A minibinder against a bacterial dehydrogenase

A lone arginine stands out at this site on a bacterial dehydrogenase, the only positively charged residue in a largely nonpolar surface. It sits on a β-strand that offers its backbone for hydrogen bonding, flanked by helices rich in alanine, valine and leucine. The binder, a 69-residue miniprotein, pairs its first strand with that strand and rests a helix on either side.

The target sequence is: MTPYVVSKGGIGQLTNVMAISLAPQGIRVNAIGPGTILTEMSRKTSMADPATREKVLSRTPLGRAGEPEEIASVAVFLATDDSSYITGQTIFPDGGRLGLNYTVPVV

The starting binder is: PYSIIIIVKYGGRPIALIVSSGDDDDDDIARAAAAELSDRFDDVKVYAVPTRPPDAERLVRVIREAFGL

Modelled complex:
Amino acid sequence: MTPYVVSKGGIGQLTNVMAISLAPQGIRVNAIGPGTILTEMSRKTSMADPATREKVLSRTPLGRAGEPEEIASVAVFLATDDSSYITGQTIFPDGGRLGLNYTVPVV
Amino acid sequence: PYSIIIIVKYGGRPIALIVSSGDDDDDDIARAAAAELSDRFDDVKVYAVPTRPPDAERLVRVIREAFGL
Repeated sequence: MTPYVVSKGGIGQLTNVMAISLAPQGIRVNAIGPGTILTEMSRKTSMADPATREKVLSRTPLGRAGEPEEIASVAVFLATDDSSYITGQTIFPDGGRLGLNYTVPVV
Repeated sequence: PYSIIIIVKYGGRPIALIVSSGDDDDDDIARAAAAELSDRFDDVKVYAVPTRPPDAERLVRVIREAFGL
């Protein structure tokens, strides 16, 4: 397992434990684990350097960084009754990066 | 390096948004999420909590405080 997958897994366990503990009170707890997001900071740092940008995008099947709004829309979904039967889950809006780390593309 | 945004929903009560306090990029992403939530909901509470090391007891305490429990 890569460091990315291990750190995301630990957060999933924490989220699940909190959700189970609080569910009897009608409280839902979910998490968002974003991939590479084009922020003011990342635009000036990791995404500005061509070599670093290429490494990041080569591990992102959608071929681009996400926008902050693409994470915010997931947050809205988890905050509304549209997700009323979802608790203890972590959503990874990461352009497919997490799935790539577990599988090797067949040529 | 990882970022976390935890969304806590309790009926019609305020939404608690708990964010990792580890990176400036986490702040920008959390700020965008809080802004969108504030456009749609009247009362959104944001808590910056260290997630390294993971501390479930602290996070549950933050959640209970957010809802007056």

All structures and binding outcomes here are computational predictions, and none has been measured. Each step applies one or more swaps to the current lead, the best design up to that point, and is judged against it.

1. Swapping Ile15 to Asn in the binder's second strand is predicted to weaken binding. The isoleucine lies against target Ala79, whereas the polar asparagine finds no lasting partner. The pose also shifts: binder Ile4 and Ile6 now bond to the backbone of target Ile32 and Asn30, suggesting that the strand pairing has slipped. The starting design remains the current lead.

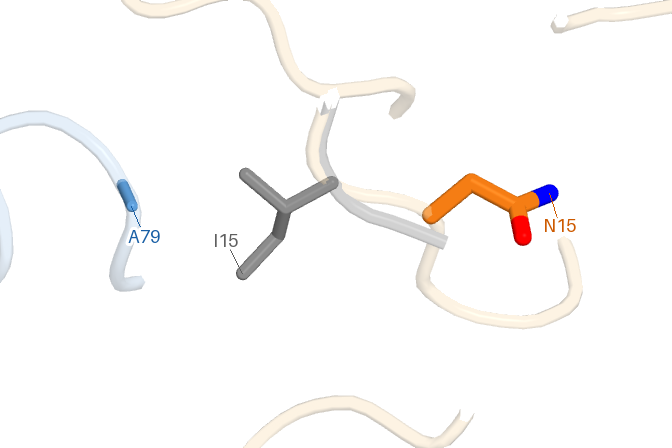
Ile15 to Asn beside target Ala79, with the old side chain gray, the new one orange and target residues blue. In every panel, a dashed line is a polar contact in that particular model; the text counts only contacts that most of the models share.

2. Asp55 to Thr, in the loop before the binder's second helix, underperforms in silico. The aspartate has no stable contact with the target, and the threonine only grazes target Leu14. The contacts do not explain the loss, and Asp55 stays.

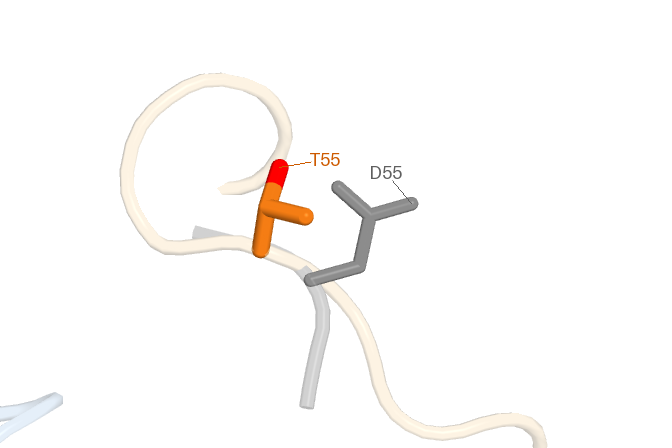
Asp55 to Thr, with no target residue near enough to draw.

3. Three swaps in the first strand, Ile7 to Val, Val8 to Met and Tyr10 to Phe, together score about level with the current lead. Ile7 bonds to the backbone of target Asn30 and packs against Ala75, Leu78 and Ala79; the shorter valine merely brushes target Arg28 and Val29. Position 8 moves from target Val29 to Arg28, and position 10 from Ile27 to Gly26. New contacts elsewhere, including binder Tyr2 on target Phe92, may offset the losses. None of the swaps is kept.

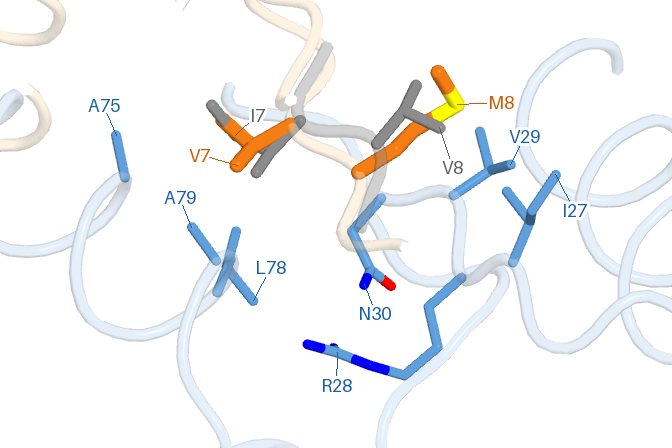
Ile7 to Val and Val8 to Met among target Ile27 to Asn30, Ala75, Leu78 and Ala79.

4. The combination of Asp25 to Pro, Pro54 to Ala and Leu69 to Arg, all in binder loops, scores below the current lead. Proline at 25 still meets target Met41 but cannot supply the aspartate's hydrogen bond to Thr39, and Ala54 loses a faint touch on target Leu14. Arg69 gains a hydrogen bond to target Gln25. The cost cannot be assigned to one swap, and all three are dropped.

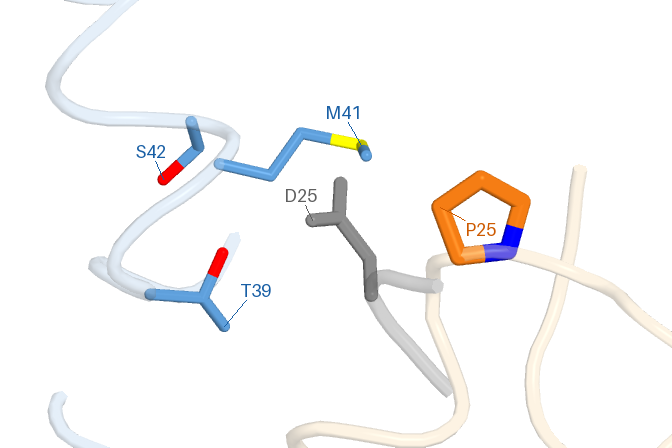
Asp25 to Pro near target Thr39, Met41 and Ser42.

5. With Tyr2 to His, Ile4 to Asp and Tyr10 to Trp, the binder outperforms the current lead in silico. Tyr2 rests on target Ser7 and Ile11, while the histidine lies against Thr36 and Ile37 and bonds to the Ile37 backbone. Asp4 keeps the contact with target Ile11, which binder Ile6 now joins. Trp10 retains the packing on target Ile27 and adds a hydrogen bond to the Gln25 backbone. Rings that both pack and hydrogen-bond plausibly secure the two ends of the strand, though no swap is tested alone. All three are carried forward.

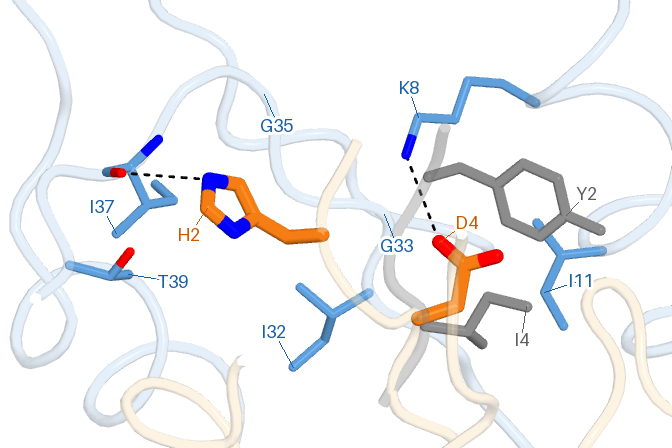
Tyr2 to His and Ile4 to Asp, with the old binder laid onto the new pose, near target Lys8, Ile11, Ile32, Gly33, Gly35, Ile37 and Thr39.

6. Reversing a charge in the first strand, Lys9 to Glu, is predicted to strengthen binding. Both residues pair with the backbone of target Arg28 and pack against it, but lysine sets one positive charge beside another, whereas glutamate forms a salt bridge. That attraction probably outweighs the nearness of negatively charged target Asp81 and the loss of this position's contact with Ala79. Glu9 joins the current lead.

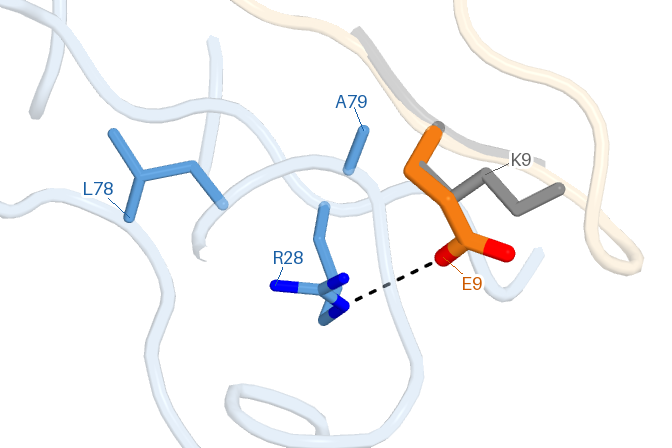
Lys9 to Glu beside target Arg28, Leu78 and Ala79.

7. For Asp26 to Phe, in the loop before the first helix, the predicted effect is negative. Neither side chain holds a contact with the target, so the ring adds nonpolar surface with no partner to bury it. Binder His2 also loses its hold on target Ile37, which may contribute. The swap is discarded.

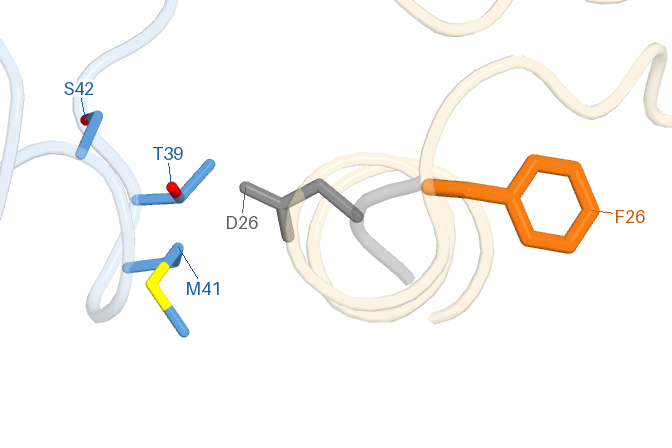
Asp26 to Phe near target Thr39, Met41 and Ser42.

8. Phe41 to Leu, just after the first helix, scores below the current lead. The phenylalanine spans target Ala79 and Thr80; leucine reaches only Thr80, and the binder adopts a different pose. The broad ring seems to help seat this edge of the interface, and it is retained.

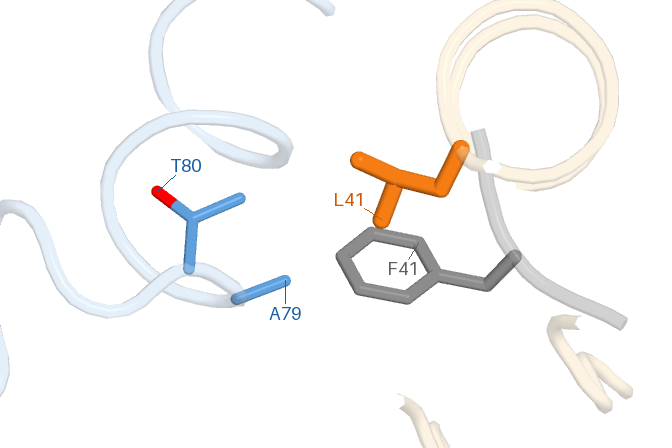
Phe41 to Leu against target Ala79 and Thr80.

9. Within the first helix, Leu37 to Met underperforms in silico. The contact moves from target Val76 to Ala75. Both side chains are hydrophobic, so the difference may be one of shape, with branched leucine fitting this helix face better than flexible methionine. Leu37 stays.

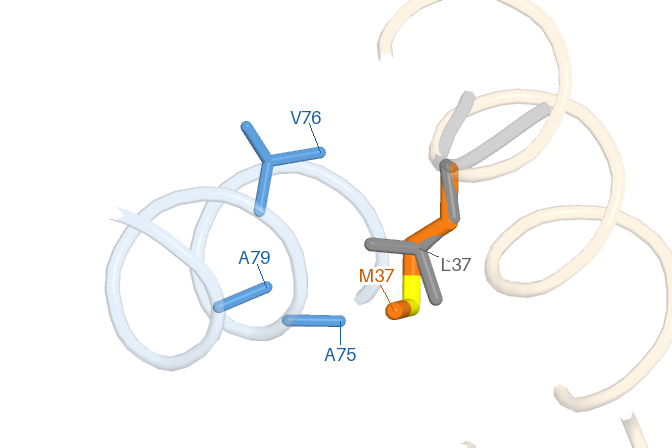
Leu37 to Met facing target Ala75, Val76 and Ala79.

10. Gly11 to Gln, in the turn after the first strand, scores above the current lead. Neither residue makes a lasting contact with the target, but nearby binder Glu9 regains its packing on target Ala79. The benefit is presumably indirect, perhaps through the shape of the turn. Gln11 is carried forward.

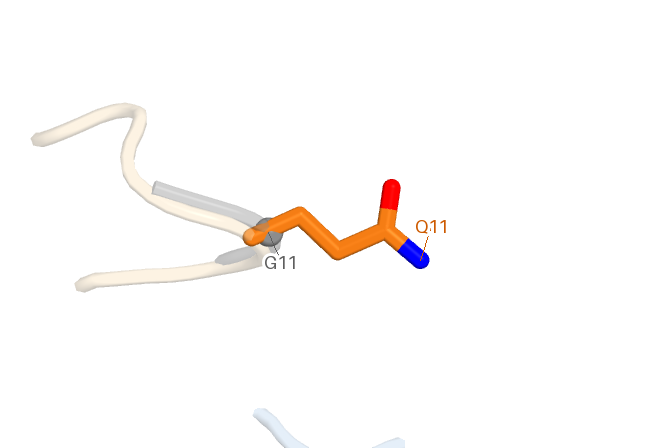
Gly11 to Gln, with no target residue close enough to be shown.

11. Together, Ile5 to Leu, Leu59 to Asp and Val60 to Leu are predicted to weaken binding. Leu5 preserves the backbone bond and packing with target Ile32. In the second helix, Leu60 adds target Ser21 to the valine's partners, Met18 and Leu22, while Asp59 keeps Met18 but loses Leu14. A charge on this nonpolar patch is the likeliest liability, although it is not isolated. The current lead stands.

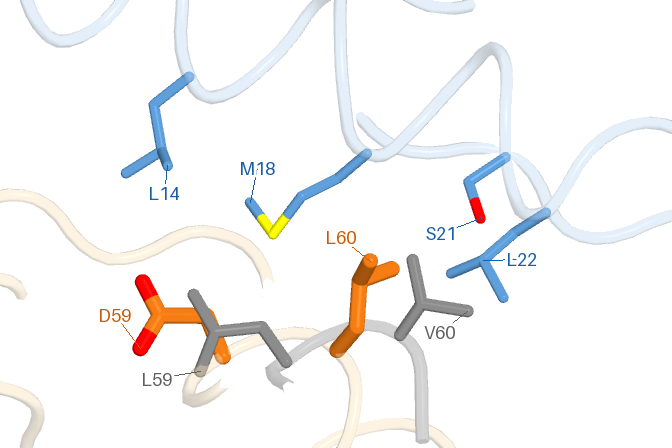
Val60 to Leu and Leu59 to Asp against target Leu14, Met18, Ser21 and Leu22.

12. The set of Asp4 to Gly, Phe41 to Tyr and Phe67 to Leu has a negative predicted effect. Glycine has no side chain to lay on target Ile11 and may loosen the strand; neighboring His2 lets go of target Ile37. Tyr41 leaves target Ala79 and only skims Val76 and Thr80, while Leu67 still packs on target Ile27. Either position 4 or 41 could account for the result, and nothing is kept.

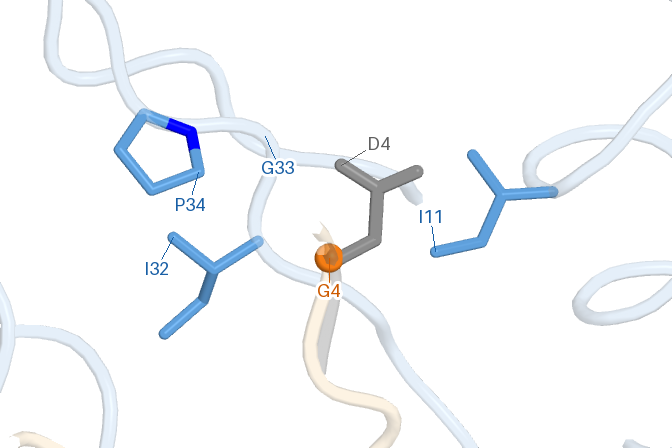
Asp4 to Gly near target Ile11, Ile32, Gly33 and Pro34.

13. Pro54 to Ile, ahead of the second helix, scores far below the current lead. Isoleucine actually packs on target Leu14, which proline hardly reaches, although binder Glu9 loses target Ala79. The contacts alone do not explain so large a drop. Proline may be needed to hold the loop's shape, which would also fit the alanine in step 4. Pro54 remains.

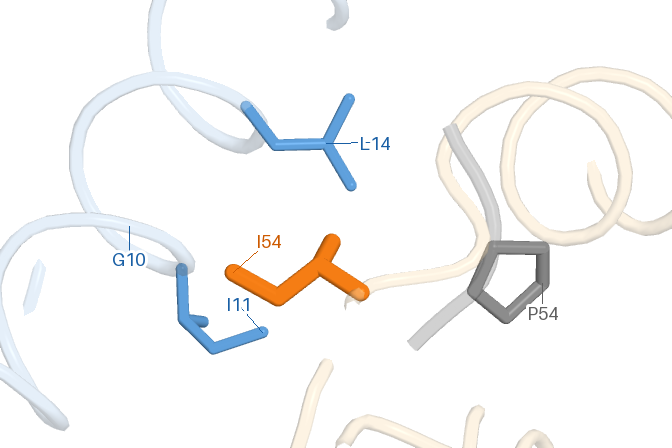
Pro54 to Ile, with the old binder laid onto the new pose, near target Gly10, Ile11 and Leu14.

14. Lengthening Asp28 to Glu in the first helix leaves predicted binding essentially unchanged. The aspartate has no persistent partner, whereas glutamate packs on target Thr39 and Pro68 and bonds to the backbone of Glu40. It also brings its charge close to that of target Glu40, which may cancel the gain. The swap is not adopted.

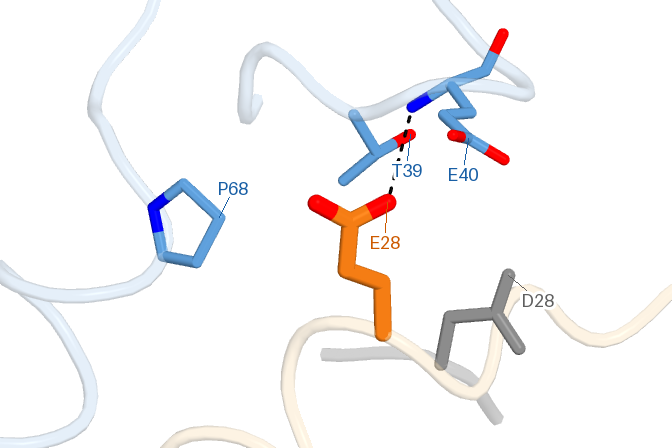
Asp28 to Glu beside target Thr39, Glu40 and Pro68.

15. Arg64 to Asp, in the second helix, is predicted to weaken binding greatly. The long arginine lies across target Leu22 and Gln25 and hydrogen-bonds to the latter; the short aspartate does neither. The pose shifts, and binder His2 and Asp4 lose target Ile37 and Ile11. Arg64 appears to anchor this side of the binder and is kept.

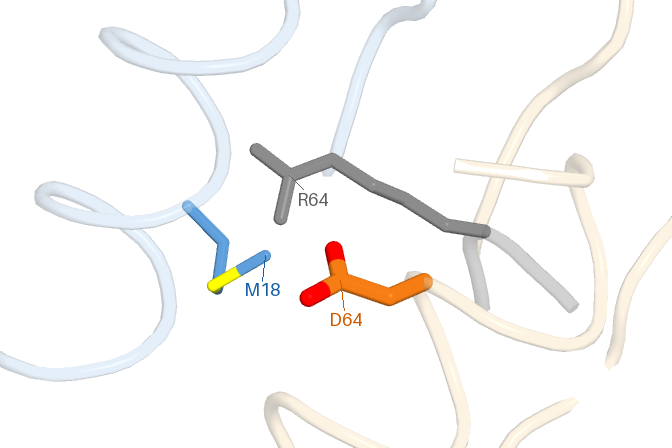
Arg64 to Asp, with the old binder laid onto the new pose, and target Met18.

16. Ala32 to Thr, in the first helix, performs on a par with the current lead in silico. Threonine reaches target Pro68 and Glu69, where alanine has no regular contact. Extra packing at this rim seems to add little, and Ala32 stays.

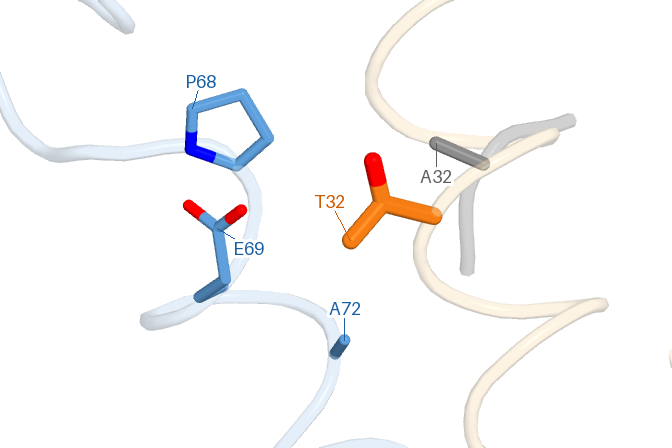
Ala32 to Thr near target Pro68, Glu69 and Ala72.

17. Changing Ile29 to Ser, Ala33 to Lys and Arg64 to Lys underperforms by a wide margin in silico. Ile29 nestles among target Ile37, Thr39, Pro68 and Ile71, and Ala33 sits against Ala72. In the shifted pose, Ser29 and Lys33 lie near target Gln25 and Leu22, while Lys64 has left those residues for Pro68, so the helices have roughly traded sides. Lost hydrophobic packing, crowding at Ala72 and the missing arginine could each contribute. All three swaps are rejected.

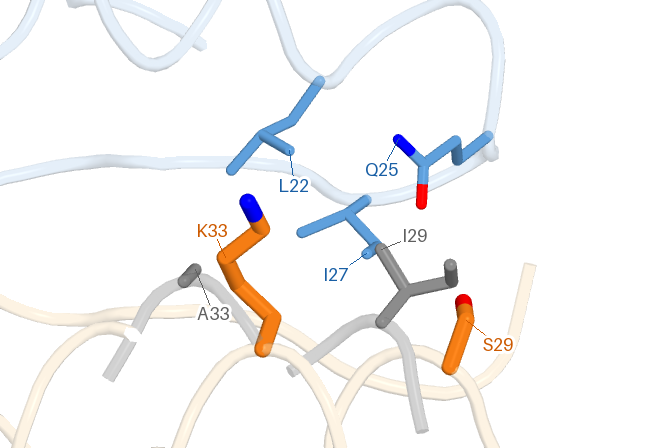
Ile29 to Ser and Ala33 to Lys, with the old binder laid onto the new pose, near target Leu22, Gln25 and Ile27.

The best design overall is the one from step 10, carrying Tyr2 to His, Ile4 to Asp, Lys9 to Glu, Tyr10 to Trp and Gly11 to Gln. It scores far above the starting binder, and its interface is predicted with confidence.

Its sequence is: PHSDIIIVEWQGRPIALIVSSGDDDDDDIARAAAAELSDRFDDVKVYAVPTRPPDAERLVRVIREAFGL

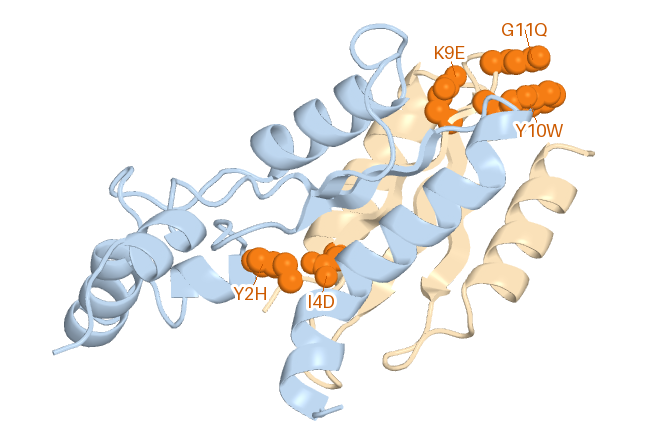
The final complex, with the target pale blue, the binder pale orange and side chains that differ from the start as orange spheres.

For this target, the predictions favor a binder strand whose positions 5, 7 and 9 pair with the backbone of target Ile32, Asn30 and Arg28. Position 9 is better acidic than basic, to meet the arginine. Histidine at 2 and tryptophan at 10, supported only as a set with Asp4, pack and hydrogen-bond at the strand's ends.

On one flank, the models favor nonpolar side chains against the target helix and loops: Ile29 by target Ile71, a small Ala33 on Ala72, Leu37 on Ala75 and Val76, and Phe41 on Ala79. On the other, binder Leu59, Val60 and Ile63 cover target Leu14, Met18 and Leu22, with Arg64 reaching Gln25. Away from direct packing, Pro54 and Gln11 are preferred, probably for their effect on the binder's loops.

The predictions argue against shortening Arg64, replacing Pro54 or Phe41, and putting polar or charged groups on the nonpolar patches, though that last warning rests partly on combined swaps. Added contacts at the rim, as at positions 28 and 32, bring no expected gain in binding.